The starting design is an antibody Fv that sits against several helices, loops and strands of its target, a heme-binding protein from Pseudomonadota. All structures and binding effects here are model predictions, and experiments might show something different.

Target sequence: MTKNSYTSHSITHQAAARLIAEATAASERVGFEPVIAIVDAAGNLKAFERSDKSSYLAVNIAIDKAYTAASFGLTTAQWVDLLEDRGASNLRYVPRVMAAAGGFPIMEDGAIIGGLGISGGSWSQDQEAGEAALQAFGQ

Starting design: VH: QVQLVQSGAEVKKPGASVKVSCKASGYNFAVFLLHWVRQAPGQGLEWMGWILAYFDLTNYAQKVQGRVTMTADTSTSTAYMDLRSLRSDDTAVYYCARASYLLDLDVWGQGTTVTVSS VL: DIVMTQTPLSLSVTPGQPASISCKSSQSLVDSGGTTYLYWYLQKPGQPPQLLIYEVSNRASGVPDRFSGSGSGTDFTLKISRVEAEDVGIYYCMQYLKLRVTFGQGTKVEIK

Folding the sequences together gives this model.
């Protein structure tokens, strides 16, 4: 009989906490005050950290970067190039799509288990911190 | 385990068409870019295009624009590359490859040999 | 599209000796977020390509440390400190700054 369900894997609380710590440390080394969001494999907010000096606009930006990156196997920096394609350009109007560097799929065993979003710096600072955090996390 | 398994070798005459399949397993096929890359005998790798199956979005290399159609069946996690009006210089091994964010083209199919001869 | 140019196109190397392959891009491979999208692949005889180096200098899992990548902007280098028999094949650089992927011509490495 056909099953009515499927197995998927999502980031654990402990892994999310570890990744937030790595992203915080990376943001300090890069030199900015971060907002860090982690969503699970279903795009729901799993973990969050906001530095005191970060702009409150950066809160939603971090969350939406994480959401966007968890939805497809593309960083939010790569979404910029995707949206230049004429067939894809209207995707920019989909609610919560955040096509700005600093969002990353979180991967395990070739599958997306969540998303990481970093805001509060320049696009390059956000991306640098996120890449460093994921490398230290073991991705 | 992420895998891409391609259909078997094809022998075709000039002017015919070929449809190569690439079956994915171990990941959510529809939300990753899948690239098609070919390699003529003794030649380098030539990118043919990508598909993002969830939105049925494609982007084709200029050299094959108009002769190629890339499609996908998300219910079977299978991508297809249909190349029409075959010429002898389309003789090549055709690969599918998945892009992941950090590693990019990190998983490749085993390749499908297509031979076009009169 | 971004043009990738490899030199040399062919290398014949004595076992245990170093090898060096150059790759130049027609434009910078750095995106707005500061990531440099330069990759190296090895295609061993009869096999599909396999990833060696991602983002200029990071070795993929299982890749020996005799392989190293370097470079910036438009100029990149792959080095093999001591070539071994299993390193025979064709090496490609690739850019992924644009999703329209392009490869270098390939460098065939042989043992003499």
């Amino acid at each position: 009989m056909t099953k009515n369900s499927y197995t998927s894997h999502s980031i654990t609380h402990q892994a999310a906490a570890r990744l937030i710590a790595e992203a915080t440390a990376a943001s300090e080394r890069v030199g900015f005050e971060p907002v860090i969001a982690i969503v699970d494999a279903a795009g729901n907010l799993k973990a969050f950290e906001r530095s005191d000096k970060s702009s409150y606009l950066a809160v939603n930006i971090a969350i939406d970067k994480a959401y966007t990156a968890a939805s497809f196997g593309l960083t939010t920096a790569q979404w910029v190039d995707l949206l230049e394609d004429r067939g894809a350009s209207n995707l920019r109007y989909v609610p919560r799509v955040m096509a700005a560097a600093g969002g990353f799929p979180i991967m395990e065993d070739g599958a997306i288990i969540g998303g990481l979003g970093i805001s509060g710096g320049s696009w390059s600072q956000d991306q640098e911190a996120g890449e460093a955090a994921l490398q230290a996390f073991g991705q | 385990q992420v895998q891409l398994v391609q259909s078997g070798a094809e022998v075709k005459k000039p002017g015919a068409s070929v449809k190569v399949s690439c079956k994915a397993s171990g990941y959510n096929f529809a939300v990753f870019l899948l690239h098609w890359v070919r390699q003529a005998p003794g030649q380098g790798l030539e990118w043919m295009g990508w598909i993002l199956a969830y939105f049925d979005l494609t982007n084709y290399a200029q050299k094959v624009q108009g002769r190629v159609t890339m499609t996908a069946d998300t219910s079977t996690s299978t991508a297809y590359m249909d190349l029409r009006s075959l010429r002898s210089d389309d003789t090549a091994v055709y690969y599918c490859a998945r892009a992941s964010y950090l590693l990019d083209l990190d998983v490749w199919g085993q390749g499908t040999t297509v031979t076009v001869s009169s | 599209d971004i043009v990738m140019t490899q030199t040399p196109l062919s290398l014949s190397v004595t076992p245990g000796q170093p090898a060096s392959i150059s790759c130049k891009s027609s434009q910078s491979l750095v995106d707005s977020g500061g990531t440099t999208y330069l990759y190296w692949y090895l295609q061993k005889p009869g096999q599909p390509p396999q990833l060696l180096i991602y983002e200029v200098s990071n070795r993929a899992s299982g890749v020996p440390d005799r392989f190293s990548g370097s470079g910036s902007g438009t100029d990149f280098t792959l080095k093999i400190s001591r070539v071994e028999a299993e390193d025979v094949g064709i090496y490609y650089c690739m850019q992924y700054l644009k999703l329209r992927v392009t490869f270098g011509q390939g460098t065939k490495v042989e043992i003499k």

Numbering runs sequentially along each chain and follows no antibody scheme. Heavy-chain Val31, Leu52, Tyr54 and Phe55 gather around target Phe72, while heavy-chain Tyr101 lies against target Thr75, Phe104, Pro105 and Leu134. The light chain faces a more acidic surface, where light-chain Lys98 and Leu99 meet target Asp81 and light-chain Thr35 hydrogen-bonds to target Gln127 and Glu131.

Q: Light-chain Gly34, in CDR-L1, only grazes target Ser124. Does G34T improve predicted recognition of the target?

A: Yes, predicted recognition improves, and this mutant becomes the best design so far. Thr34 rests against Ser124, although heavy-chain Trp50 loses its contact with target Leu82. A small side chain probably fills space that glycine leaves empty.

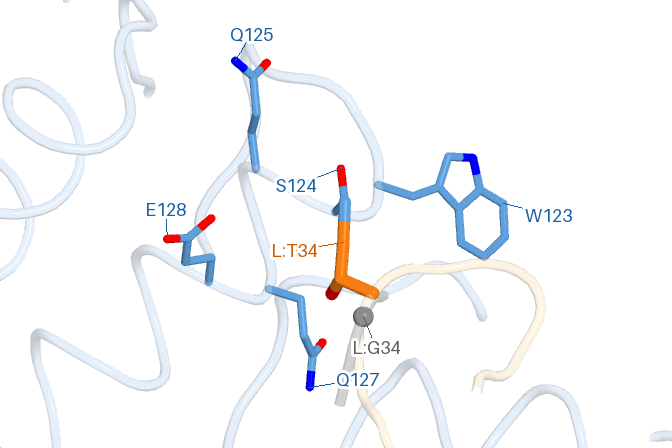
Light-chain G34T is shown with the old residue in gray, the new one in orange, and target Trp123, Ser124, Gln125, Gln127 and Glu128 in blue. These views use one predicted model apiece and draw its polar contacts as dashes; some don't hold up in repeat predictions, and the text doesn't count them.

Q: Heavy-chain Leu52, in CDR-H2, now lies against target Leu82. Is the L52N mutant predicted to bind more strongly?

A: No, it is predicted to bind far more weakly, so leucine stays. The mutant cannot be placed reliably on the target, leaving no contacts to interpret. A polar amide is plausibly a poor match for this hydrophobic patch.

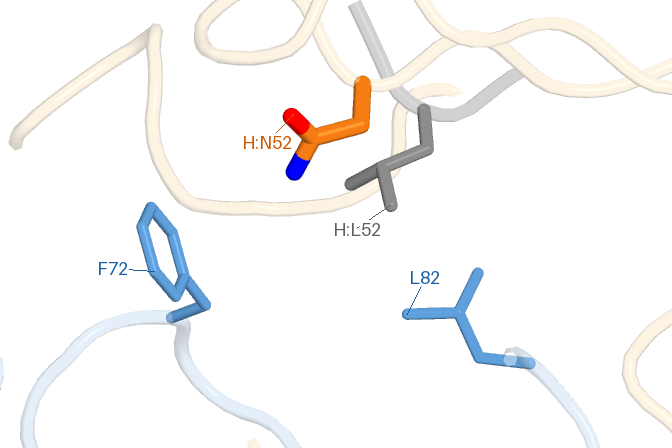
Heavy-chain L52N is shown with target Phe72 and Leu82.

Q: Heavy-chain Leu57, in CDR-H2, covers target Gly87 and Ala88. True or false: L57D would boost predicted affinity.

A: False; predicted affinity stays about level, and the edit is not kept. Asp57 still touches Gly87, but loses Ala88 and brings a negative charge near target Asp85. That so little changes suggests a tolerant position.

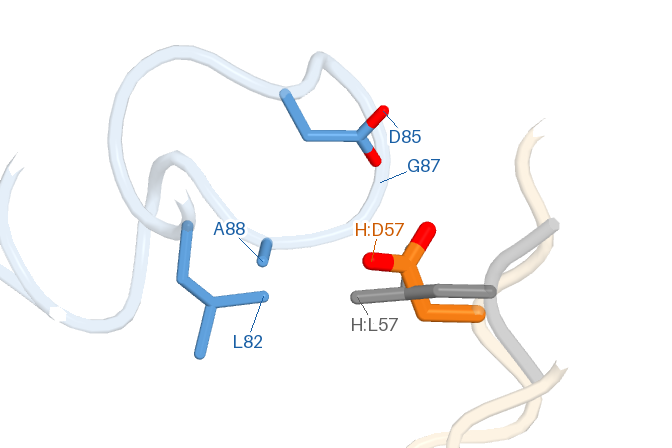
Heavy-chain L57D is shown with target Leu82, Asp85, Gly87 and Ala88.

Q: Heavy-chain Val31, in CDR-H1, touches target Phe72 and shares a backbone hydrogen bond with target Gly73. Would V31E help or hurt the modelled interaction?

A: It is predicted to hurt, and valine remains. Glu31 keeps both contacts. Elsewhere, heavy-chain Trp50 regains target Leu82, while light-chain Lys98 loses a salt bridge to target Glu84. The cost may come from that loss or from holding a charge beside an aromatic ring.

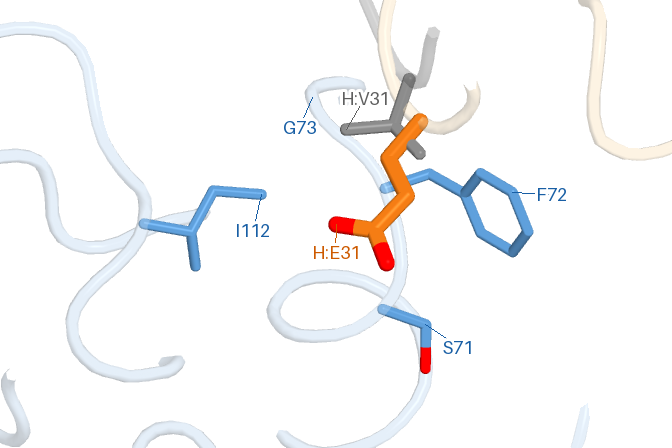
Heavy-chain V31E is shown with target Ser71, Phe72, Gly73 and Ile112.

Q: Heavy-chain L52I replaces the leucine touching target Leu82 with its isomer. Does it confer better predicted recognition?

A: No, predicted recognition worsens, and the edit is dropped. Ile52 only brushes target Phe72 and Leu74. Heavy-chain Phe55 and Leu103 pick up target Trp79 and Gln78, respectively, but heavy-chain Tyr101 loses target Phe104. Hydrophobicity alone seems insufficient at position 52, where branching next to the backbone may spoil the fit.

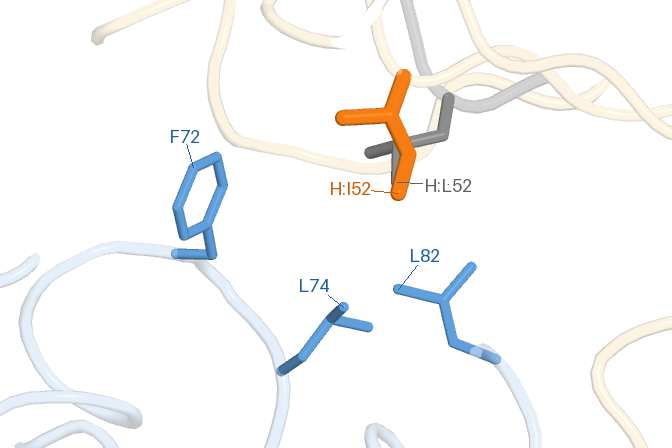
Heavy-chain L52I is shown with target Phe72, Leu74 and Leu82.

Q: Heavy-chain V31I enlarges the residue that meets target Phe72 and Gly73. Is this mutant predicted to bind more strongly?

A: No, predicted binding is comparable, so the best design so far is unchanged. Ile31 makes the same ring contact and backbone hydrogen bond as valine. Its extra carbon apparently finds little more to touch.

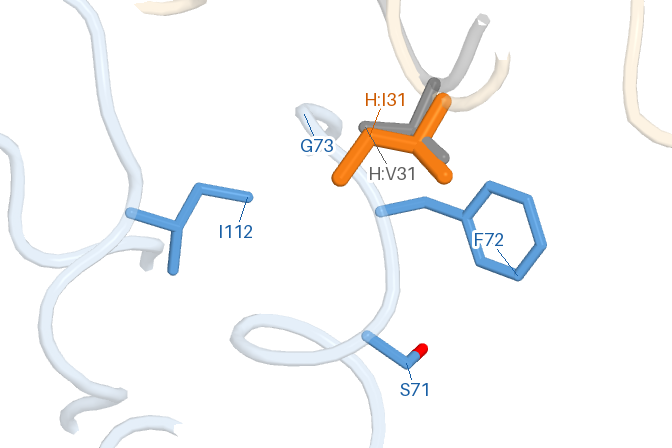
Heavy-chain V31I is shown with target Ser71, Phe72, Gly73 and Ile112.

Q: Light-chain Thr34 rests on target Ser124. True or false: T34P would raise computed affinity.

A: False; computed affinity is much the same, and threonine stays. Pro34 lies against target Gln127 and Glu128 instead, and light-chain Asp31 comes near the like-charged target Asp81. Either compact side chain seems able to make useful contact with this target helix.

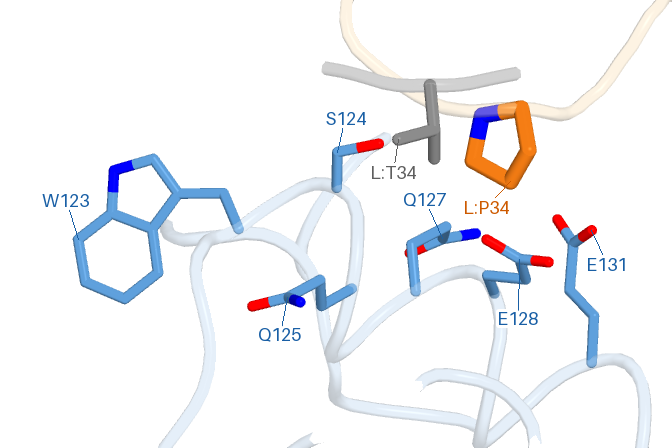
Light-chain T34P is shown with target residues including Ser124, Gln127, Glu128 and Glu131.

Q: Light-chain Tyr37, in CDR-L1, makes only glancing contact with target Ala77. Would Y37M help or hurt the predicted interaction?

A: Neither, really, and the edit is set aside. Met37 has no lasting target contact. Heavy-chain Leu103 gains target Gln78, while light-chain Lys98 loses its salt bridge to target Asp81. The tyrosine ring probably contributes little to the interface.

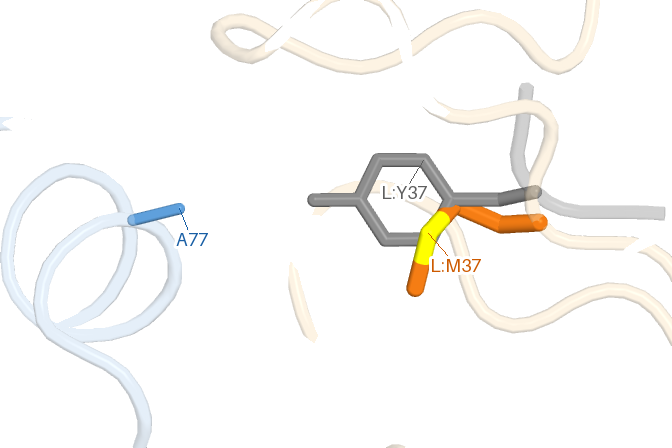
Light-chain Y37M is shown with target Ala77.

Q: Heavy-chain Leu57 covers target Gly87 and Ala88. In CDR-H3, Arg98 hydrogen-bonds to the backbone of target Gly110, and Tyr101 lies on target Thr75, Phe104 and Pro105. Does heavy-chain L57N+R98Q+Y101F improve predicted recognition?

A: No, predicted recognition worsens, and none of these edits is kept. Asn57 touches Ala88 and hydrogen-bonds to target Asp85 and the Gly87 backbone, but Gln98 has no stable partner and Phe101 only skims target Gln139. Light-chain Lys98 loses both salt bridges, while heavy-chain Trp50 and light-chain Ser32 gain contacts. Lost packing at position 101 is a plausible cause, though the edits cannot be judged separately.

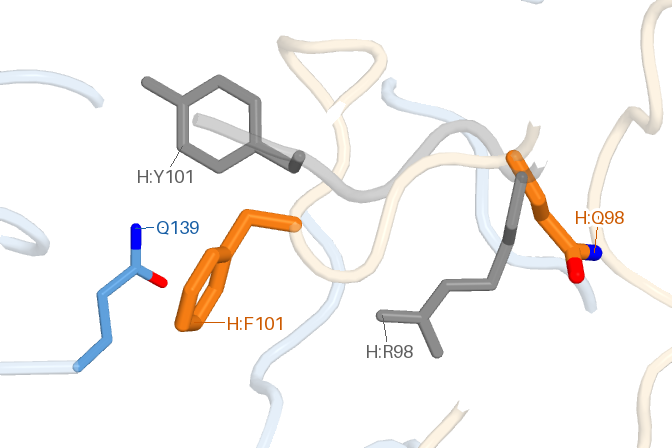
Heavy-chain Y101F and R98Q are shown with target Gln139, with the old binder laid onto the new pose.

Q: Heavy-chain L52V shortens the side chain that reaches target Leu82. Is this mutant expected to bind more strongly?

A: No, it is expected to bind far more weakly, and leucine is retained. Val52 holds no steady contact with the target. Heavy-chain Phe55 gains target Trp79, and light-chain Lys98 loses its bridge to target Glu84. Taken with asparagine and isoleucine, valine suggests that this site needs leucine's reach and shape as well as its nonpolar character.

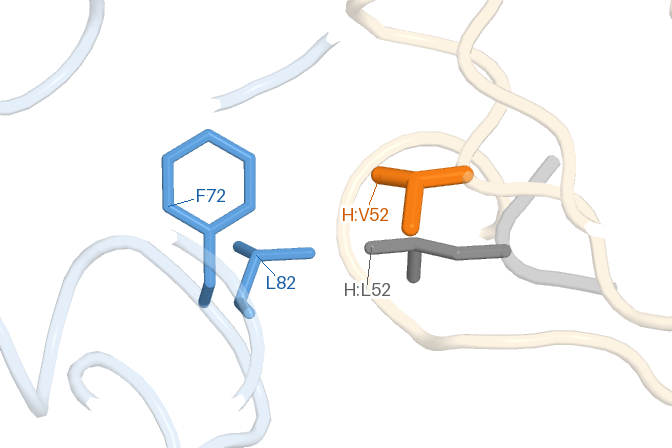
Heavy-chain L52V is shown with target Phe72 and Leu82.

Q: Heavy-chain Leu103, in CDR-H3, has no consistent target contact. True or false: L103S would boost predicted affinity.

A: False; predicted affinity holds roughly level, and the edit is not carried forward. Ser103 finds no partner either, which probably explains the tolerance. Heavy-chain Trp50 and light-chain Ser32 gain contacts, while light-chain Asp31 nears the like-charged target Glu131 and light-chain Lys98 loses target Glu84.

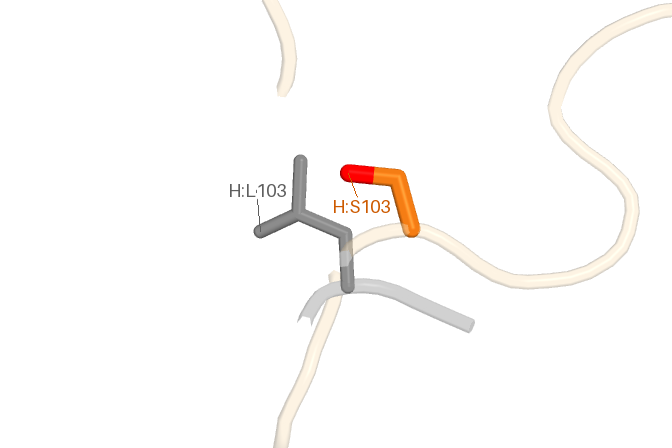
Heavy-chain L103S is shown with no target residue close enough to be drawn.

Q: Heavy-chain Val31 meets target Phe72 and Gly73. In CDR-H3, Ser100 just reaches target Met107 and Asp104 grazes target Gln78. Would heavy-chain V31I+S100T+D104G help or hurt the modelled interaction?

A: It is predicted to help, and all three edits join light-chain G34T in the best design so far. Ile31 and Thr100 touch what their predecessors did, while Gly104 has no steady partner. Heavy-chain Trp50 regains target Leu82, but heavy-chain Val2 and Arg98 let go of target Gly110, and heavy-chain Tyr101 loses target Phe104. These contacts do not readily explain the gain. Removing a negative charge near an acidic target, or letting the loop settle differently, might contribute.

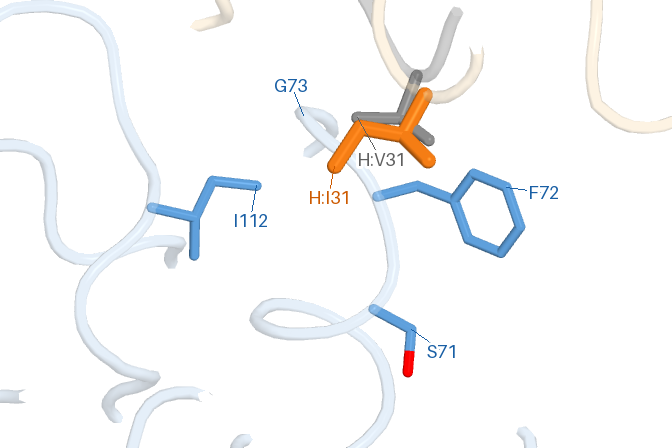
Heavy-chain V31I is shown with target Ser71, Phe72, Gly73 and Ile112.

Q: Heavy-chain Ile31 touches target Phe72 and bonds to the backbone of target Gly73. Does reverting it with I31V improve predicted recognition?

A: No; predicted recognition is essentially unaffected, and isoleucine stays. Val31 keeps both contacts, and heavy-chain Tyr101 gains target Met107. The preceding gain therefore probably comes from heavy-chain S100T, D104G or the two together.

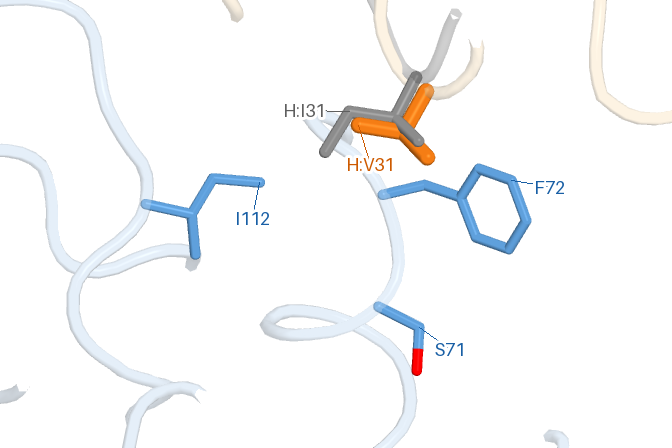
Heavy-chain I31V is shown with target Ser71, Phe72 and Ile112.

Q: In CDR-H2, heavy-chain Leu57 covers target Gly87 and Ala88, and Asn59 of the same loop hydrogen-bonds to target Asp85. Light-chain Leu99, in CDR-L3, nestles against target Gln78, Asp81 and Leu82, with a backbone hydrogen bond to Asp81. Is the mutant combining heavy-chain L57H+N59V with light-chain L99S predicted to bind more strongly?

A: No, predicted binding is far weaker, and the edits are discarded. His57 leans on Asp85, Val59 loses the hydrogen bond, and Ser99 scarcely reaches Asp81. Heavy-chain Trp50 and Leu52 also part from target Leu82 and Phe72, respectively. Losing hydrophobic cover and hydrogen bonds together likely explains the drop, but no single edit can be blamed.

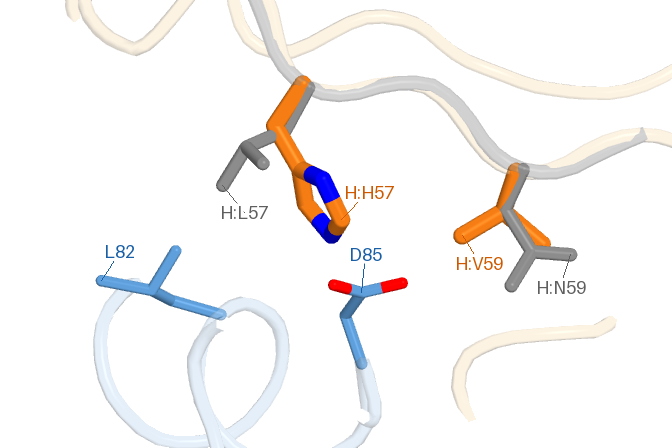
Heavy-chain L57H and N59V are shown with target Leu82 and Asp85, with the old binder superimposed on the new pose.

Q: Light-chain Ser32, in CDR-L1, lightly brushes target Ser124. True or false: S32V would raise predicted affinity.

A: True, predicted affinity goes up, and the edit enters the best design so far. Val32 sits against target Ser124 and Gln127, and heavy-chain Tyr101 gains target Met107. Valine's methyl groups probably cover the helix surface more fully than serine can.

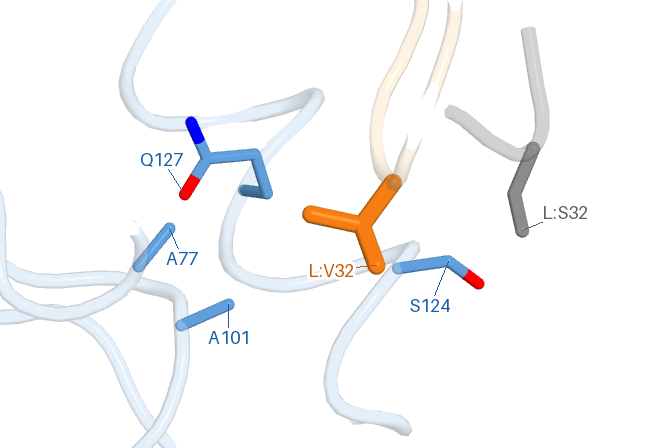
Light-chain S32V is shown with target Ala77, Ala101, Ser124 and Gln127, with the old binder laid onto the new pose.

Q: With light-chain Val32 in place, heavy-chain Ile31 still meets target Phe72 and Gly73. Would I31V help or hurt the predicted interaction in this setting?

A: Neither, really, so isoleucine remains. Val31 preserves the ring contact and the backbone hydrogen bond, again suggesting that these two side chains are interchangeable here.

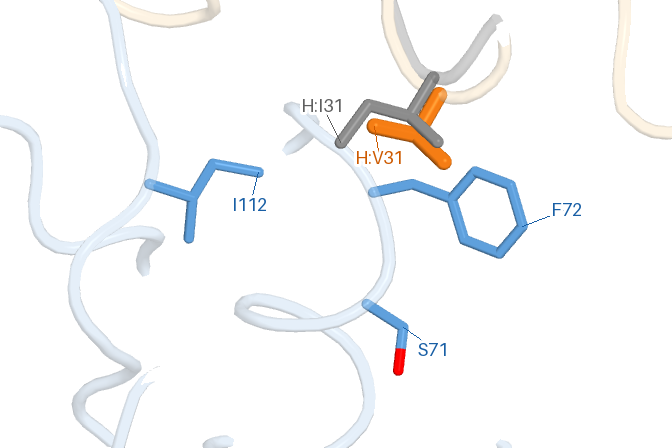
Heavy-chain I31V is shown with target Ser71, Phe72 and Ile112.

Q: Light-chain Gly33, in CDR-L1, skims target Ser124, Gln127, Glu128 and Glu131. Does G33A confer better predicted recognition?

A: No; predicted recognition is about the same, and glycine stays. Ala33 presses against Gln127 and Glu128, and heavy-chain Tyr101 adds contact with target Leu74 and a backbone hydrogen bond to target Gln78. However, light-chain Thr34 loses its contact with Glu128, and both it and light-chain Thr35 lose backbone hydrogen bonds to Glu131. The gains and losses may cancel.

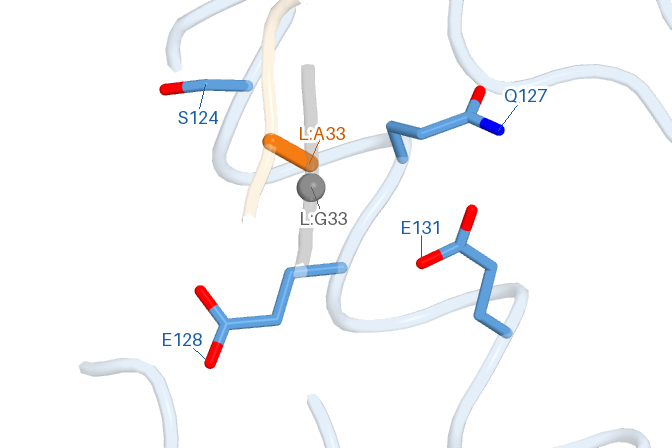
Light-chain G33A is shown with target Ser124, Gln127, Glu128 and Glu131.

The best design overall carries heavy-chain V31I+S100T+D104G and light-chain S32V+G34T. It is predicted to bind far better than the starting design, and its interface is modelled with confidence.

Final design: VH: QVQLVQSGAEVKKPGASVKVSCKASGYNFAIFLLHWVRQAPGQGLEWMGWILAYFDLTNYAQKVQGRVTMTADTSTSTAYMDLRSLRSDDTAVYYCARATYLLGLDVWGQGTTVTVSS VL: DIVMTQTPLSLSVTPGQPASISCKSSQSLVDVGTTTYLYWYLQKPGQPPQLLIYEVSNRASGVPDRFSGSGSGTDFTLKISRVEAEDVGIYYCMQYLKLRVTFGQGTKVEIK

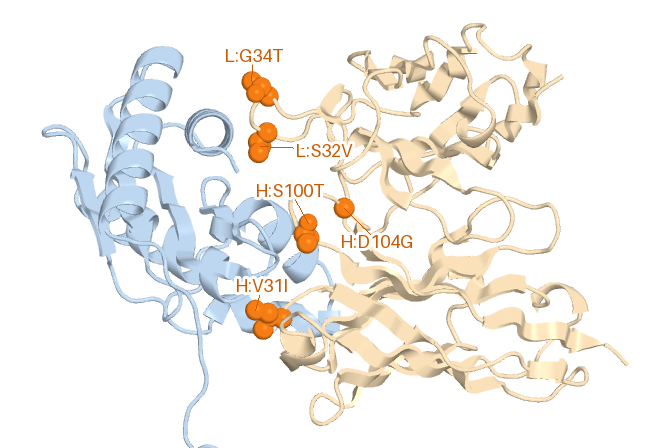
The whole final complex is shown with the target in pale blue, the binder in pale orange, and side chains that differ from the start as orange spheres.

The predictions favor a binder that covers target Phe72 and Leu82 with hydrophobic side chains. Heavy-chain Ile31, Leu52, Tyr54 and Phe55 surround the first, while heavy-chain Trp50 and light-chain Leu99 cover the second. Heavy-chain position 52 prefers leucine to every alternative tried, whereas position 31 accepts valine or isoleucine. Nearby, heavy-chain Phe32 and Tyr101 lay aromatic rings on the target strands around Met107.

Along the target helix from Ser124 to Glu131, the predictions favor compact side chains: valine at light-chain position 32 and threonine or proline at 34. In the final design, uncharged groups hydrogen-bond to the target's acids, with light-chain Thr34 and Thr35 serving Glu131, heavy-chain Asn59 serving Asp85, and the light-chain Leu99 backbone serving Asp81. Heavy-chain Thr100 and Gly104 are favored as a pair, though they make little direct contact.

Heavy-chain positions 57 and 103 and light-chain positions 33 and 37 each tolerate the one edit tried alone there. The predictions argue against glutamate at heavy-chain position 31 and polar or beta-branched residues at heavy-chain position 52. On the less specific evidence of combined edits, they also favor leaving heavy-chain Asn59, Arg98 and Tyr101 and light-chain Leu99 in place.